Designing a minibinder for a YlbF family regulator

The target is a bacterial YlbF family regulator: MSEVERLTDELCRAIRTSREYAEYKEAYKILEQYPGLLRETNELRRQNFELQNSEDSDGMFDRVETFRKNYAELRKHQEVSDFLQAELCLARMVQSIGNAVTGCLDMNVDFLD

The starting binder: SSLASLLNIVRRDSEDLFDGPNPSGISPDEAIEIAEELKAKGKYPLLENALSTAKEILSDPSSSPERKDTAYHYLLMAIRQAEDKQ

All structures and binding effects here are computed estimates that still await experimental confirmation.

Step 1. Problem: True or false: mutating the binder from L to Y at position 6 and I to S at position 9 changes predicted binding very little. Solution: True, so neither is kept. In helix 1, L6 only grazes target F49, whereas Y6 hydrogen-bonds to target R45 and E87. S9 adds a backbone hydrogen bond to target N48. Losing binder Q81's bond to target S54 may offset these gains.

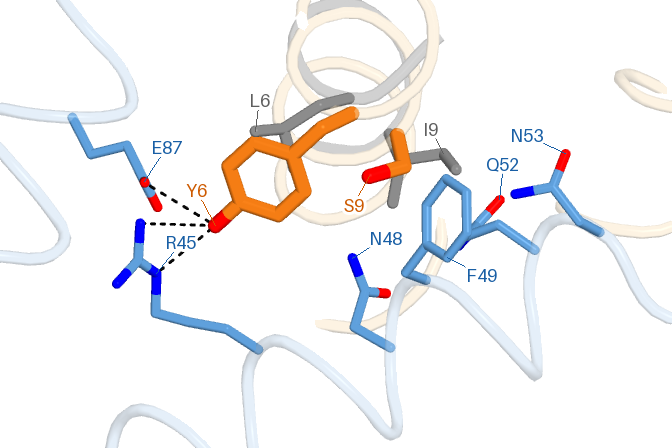
L to Y at position 6 and I to S at position 9 near target R45, N48, F49 and E87, with old side chains gray, new ones orange and target residues blue. Dashes in these pictures mark polar contacts in a single prediction; the text follows the consensus of the predictions, so the two can differ.

Step 2. Problem: How does I to S at position 9 alone affect the computed favourability of binding? Solution: It is essentially unaffected, and the starting binder remains the working design. Serine preserves isoleucine's contacts with target F49 and Q52, suggesting that hydrophobic bulk is dispensable here.

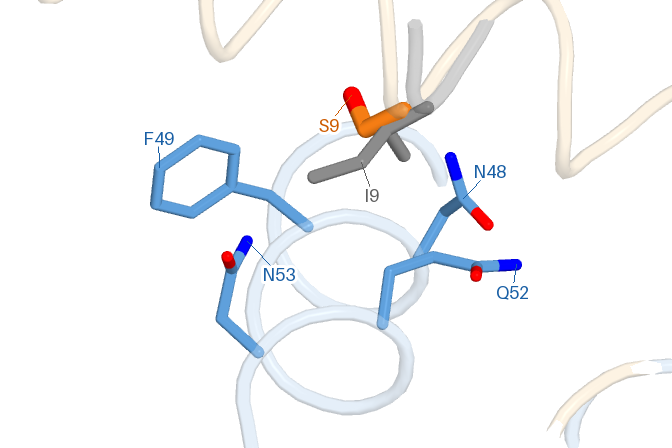
I to S at position 9, with target N48, F49 and Q52.

Step 3. Problem: Rate N to T at position 49, I to W at position 57 and Q to R at position 81: helps, hurts or neutral? Solution: The set hurts predicted binding and is dropped. In helix 3, T49 and W57 retain their respective partners, target S57 and F61. In helix 4, R81 adds a hydrogen bond to target L51's backbone, but binder Y74 and K85 lose packing against target V64 and E55. No single mutation can be blamed.

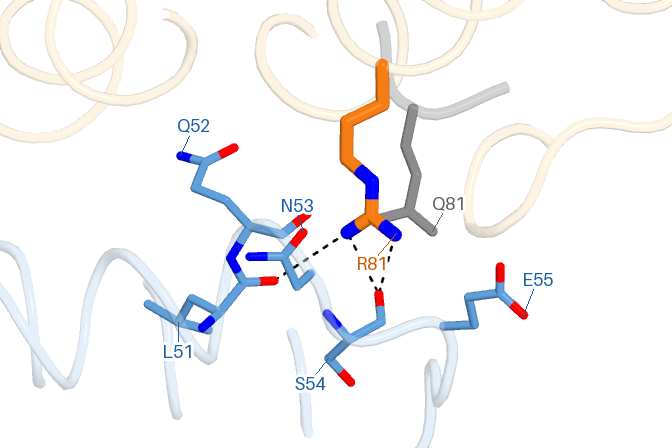
Q to R at position 81, with target L51, Q52 and S54.

Step 4. Problem: Weaker or stronger: the binder with I to F at position 9 and V to I at position 10? Solution: Neither, by prediction, so nothing is kept. F9 trades target Q52 for N48, while I10 holds target E87 and A91 but loses L88. The extra bulk seems merely to rearrange the packing.

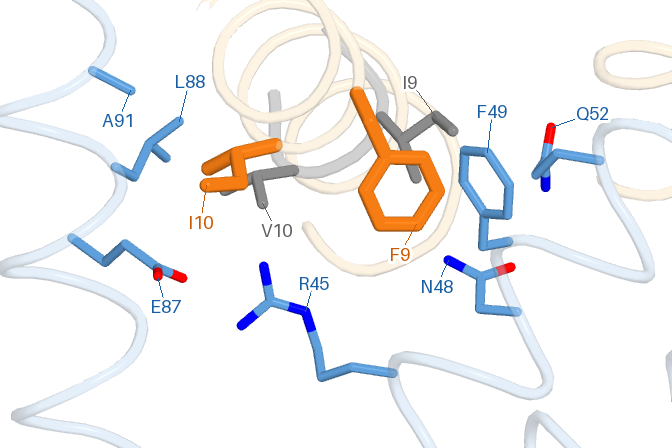
I to F at position 9 and V to I at position 10, with target N48, F49, E87 and A91.

Step 5. Problem: Hypothetically, would R to L at position 11 make binding worse or better? Solution: Neither is predicted, and R11 stays. Arginine only brushes target L88, R92 and Q95. Leucine rests against the latter two, but these polar partners may offer little hydrophobic reward.

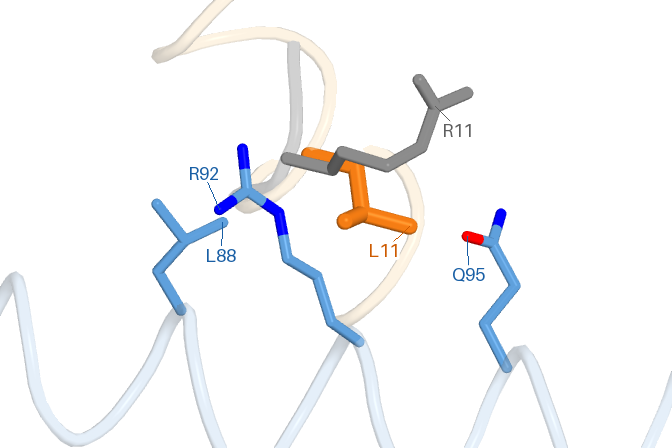
R to L at position 11, with target L88, R92 and Q95.

Step 6. Problem: By your best estimate, does D to E at position 13 strengthen, weaken or preserve binding? Solution: It preserves predicted binding and is not adopted. Both acids hydrogen-bond to target N48. The longer glutamate also reaches target Y71, without evident benefit.

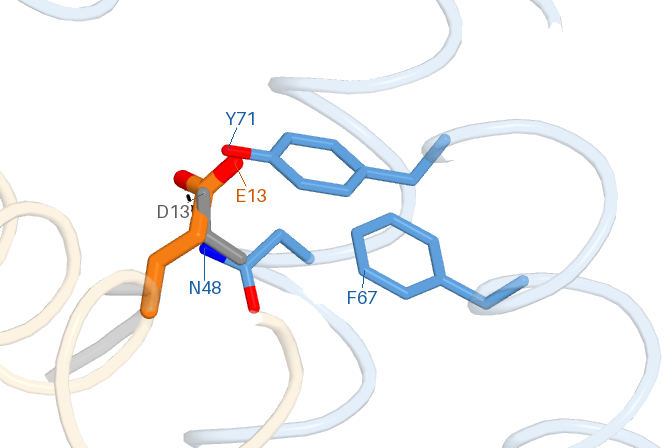
D to E at position 13, with target N48 and Y71.

Step 7. Problem: True or false: R to I at position 11, E to K at position 15 and D to R at position 19 barely change predicted binding. Solution: True, and the working design stands. I11 settles against target A91, R92 and Q95, while K15 gives up a faint contact with target R92. The previously unengaged loop position 19 now touches target L88 and hydrogen-bonds to L84's backbone. Binder L17 loses target F67, so gains and losses may cancel.

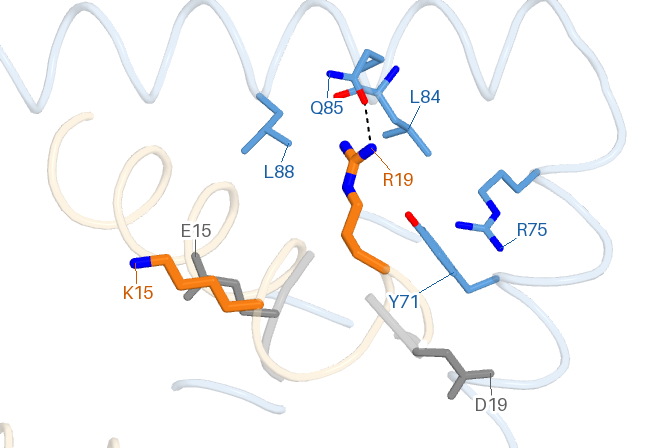
D to R at position 19 and E to K at position 15 near target L84 and L88, with the old binder overlaid on the new pose.

Step 8. Problem: How do L to F at position 7, R to I at position 67 and Y to H at position 74 affect the computed favourability of binding? Solution: It falls sharply, and all are discarded. F7 keeps target A91 and V94. In helix 4, uncharged I67 forfeits the salt bridge to target E65 and most contact with F61, while the smaller H74 loses target V64. These losses plausibly matter, though their effects are not separated.

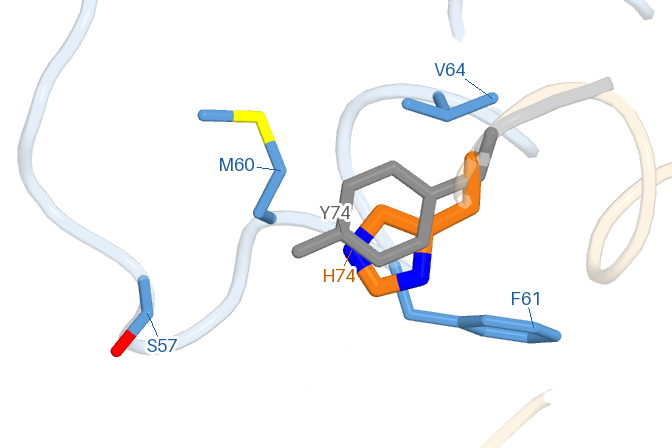
Y to H at position 74, with target M60, F61 and V64.

Step 9. Problem: Rate D to E at position 16 and M to G at position 77: helps, hurts or neutral? Solution: The pair hurts predicted binding and is dropped. E16 loses only a glancing contact with target Q52, but G77 abandons methionine's packing against target L51, Q52 and M60. Glycine may also loosen helix 4. Binder L17 separates from target F67 and R68 too.

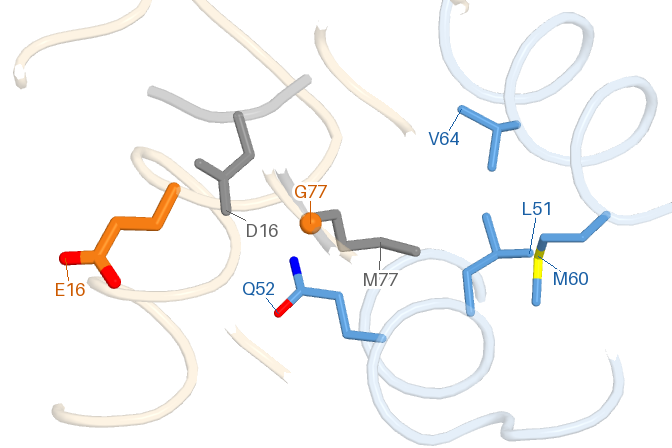
M to G at position 77 and D to E at position 16, with target L51, Q52 and M60.

Step 10. Problem: Weaker or stronger: the binder with L to Y at position 6, D to Q at position 13 and H to R at position 73? Solution: Stronger, by prediction, and this becomes the working design. Y6 hydrogen-bonds to target R45 and E87 and packs against F49. Neutral Q13 keeps the hydrogen bond to target N48 and adds one to Y71. R73, like histidine, touches target R68, but brings like charges together. The new bonds may outweigh that repulsion, although Y6 brings no gain in step 1's combination.

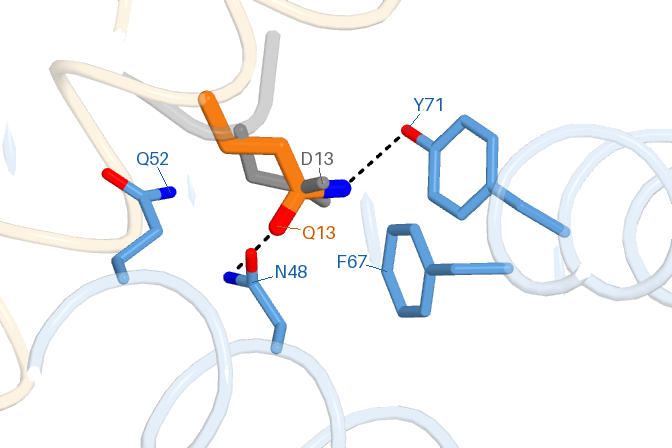
D to Q at position 13, with target N48 and Y71.

Step 11. Problem: Hypothetically, would P to R at position 45 and E to Q at position 66 make binding worse or better? Solution: Worse, in the model, so both are dropped. Binder positions 45 and 46 lose their packing against target E55, with the new arginine only skimming target S57. Q66 loses a faint contact with target R68, and removing the negative charge may reduce attraction there.

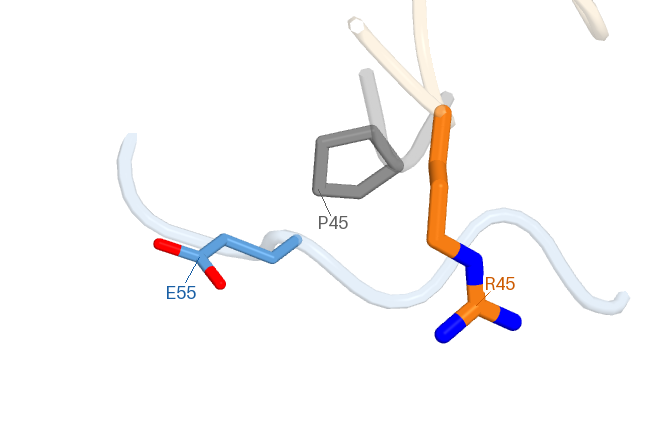
P to R at position 45, with target E55.

Step 12. Problem: By your best estimate, does D to Y at position 69 strengthen, weaken or preserve binding? Solution: It weakens predicted binding, so D69 stays. Tyrosine lies against target R68 but cannot replace aspartate's salt bridge, suggesting that charge matters at this helix 4 position.

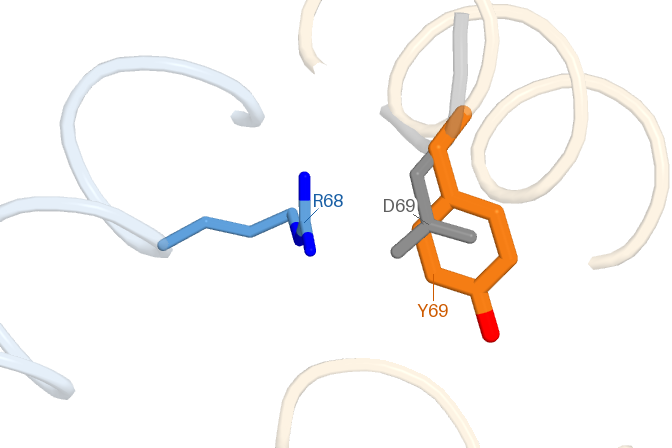
D to Y at position 69, with target R68.

Step 13. Problem: True or false: in the present working design, I to S at position 9 changes predicted binding very little. Solution: False; it improves, and S9 is carried forward. Serine again keeps target F49 and Q52 and gains the backbone bond to N48, while binder R11 now packs against target A91 and R92. The contrast with steps 1 and 2 suggests dependence on the surrounding sequence, which the contacts do not fully explain.

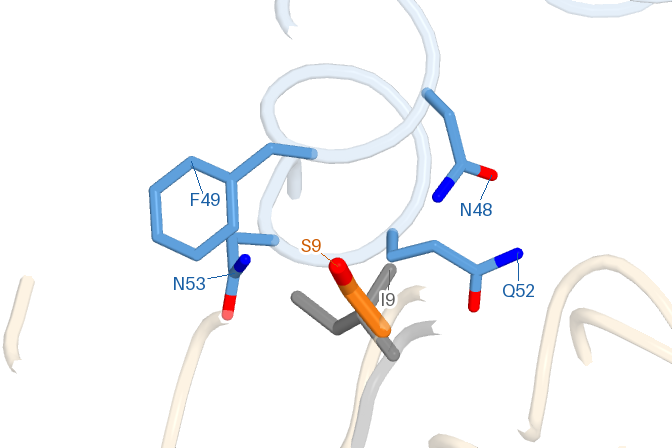
I to S at position 9, with target N48, F49 and Q52.

Step 14. Problem: How do F to Y at position 18 and N to H at position 49 affect the computed favourability of binding? Solution: It rises, and both join the working design. The loop's aromatic ring shifts from target F67, R68 and Y71 to Y71 and R75, a polar setting that may suit a hydroxyl. H49 keeps target S57, and binder S14 gains a hydrogen bond to target R92. Either mutation could be responsible.

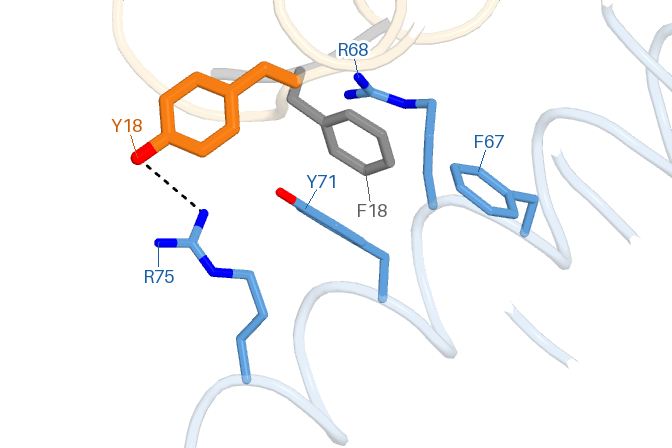
F to Y at position 18, with target F67, R68, Y71 and R75.

Step 15. Problem: Rate Q to K at position 13 and Y to L at position 18: helps, hurts or neutral? Solution: Neutral, by prediction, and neither is kept. K13 preserves packing against target N48, F67 and Y71 but loses the hydrogen bond to Y71. L18 keeps target Y71 and loses R75. An added bond from binder S9 to target N48 may compensate.

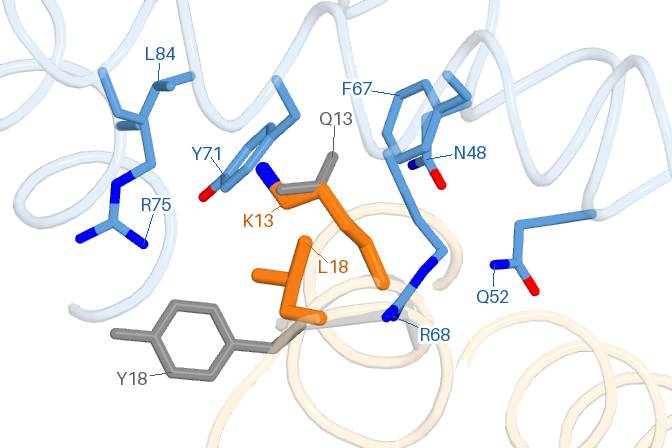
Q to K at position 13 and Y to L at position 18, with target N48, F67, Y71 and R75.

Step 16. Problem: Weaker or stronger: the binder with V to G at position 10 and D to Q at position 69? Solution: Far weaker, by prediction, so both are discarded. G10 loses valine's packing against target E87, L88 and A91, and nearby binder residues shed contacts. Q69 touches target R68 without the salt bridge, as in step 12. Both losses probably contribute.

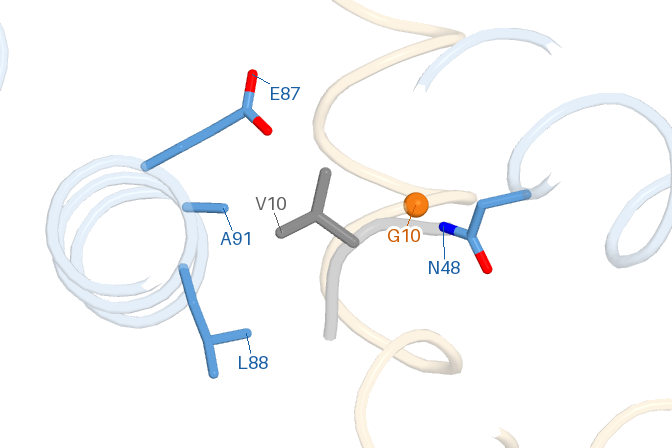
V to G at position 10, with target E87, L88 and A91.

Step 17. Problem: Hypothetically, would L to K at position 17 make binding worse or better? Solution: Worse, in the model, so L17 stays. Leucine, at the end of helix 1, packs against target F67 and hydrogen-bonds through its backbone to R68. Lysine holds neither contact, perhaps because its charge suits neither a hydrophobic ring nor another positive residue.

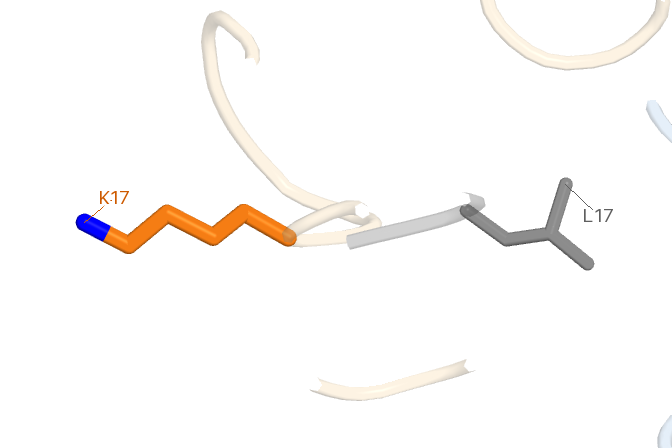
L to K at position 17, with the old binder overlaid on the new pose.

The best design comes from step 14 and is predicted to bind far better than the start. It carries Y6, S9, Q13, Y18, H49 and R73: SSLASYLNSVRRQSEDLYDGPNPSGISPDEAIEIAEELKAKGKYPLLEHALSTAKEILSDPSSSPERKDTAYRYLLMAIRQAEDKQ

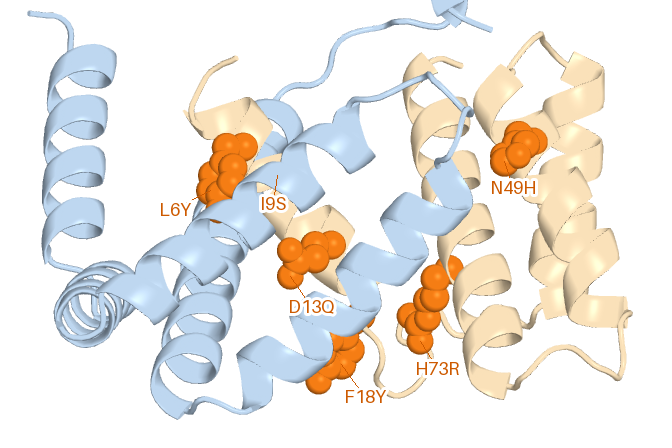
The final complex, with the target pale blue, the binder pale orange and mutated side chains as orange spheres.

What does this target want? The predictions favor an interface carried by binder helices 1 and 4. Helix 1 needs a small hydrophobic side chain at position 10, against target E87 and A91, and leucine at 17, against target F67. Helix 4 favors an acid at 69 for target R68. Combined mutations also suggest keeping R67 for target E65, and bulky Y74 and M77 for the hydrophobic surface around target M60.

Around this core, the favored combination has hydrogen-bonding Y6 and Q13, a small S9, and Y18 beside target Y71 and R75, though positions 13 and 18 tolerate alternatives. The predictions argue against glycine at packing positions, lysine at 17 and breaking either salt bridge. Extra contacts alone, as at position 11, need not improve modelled binding.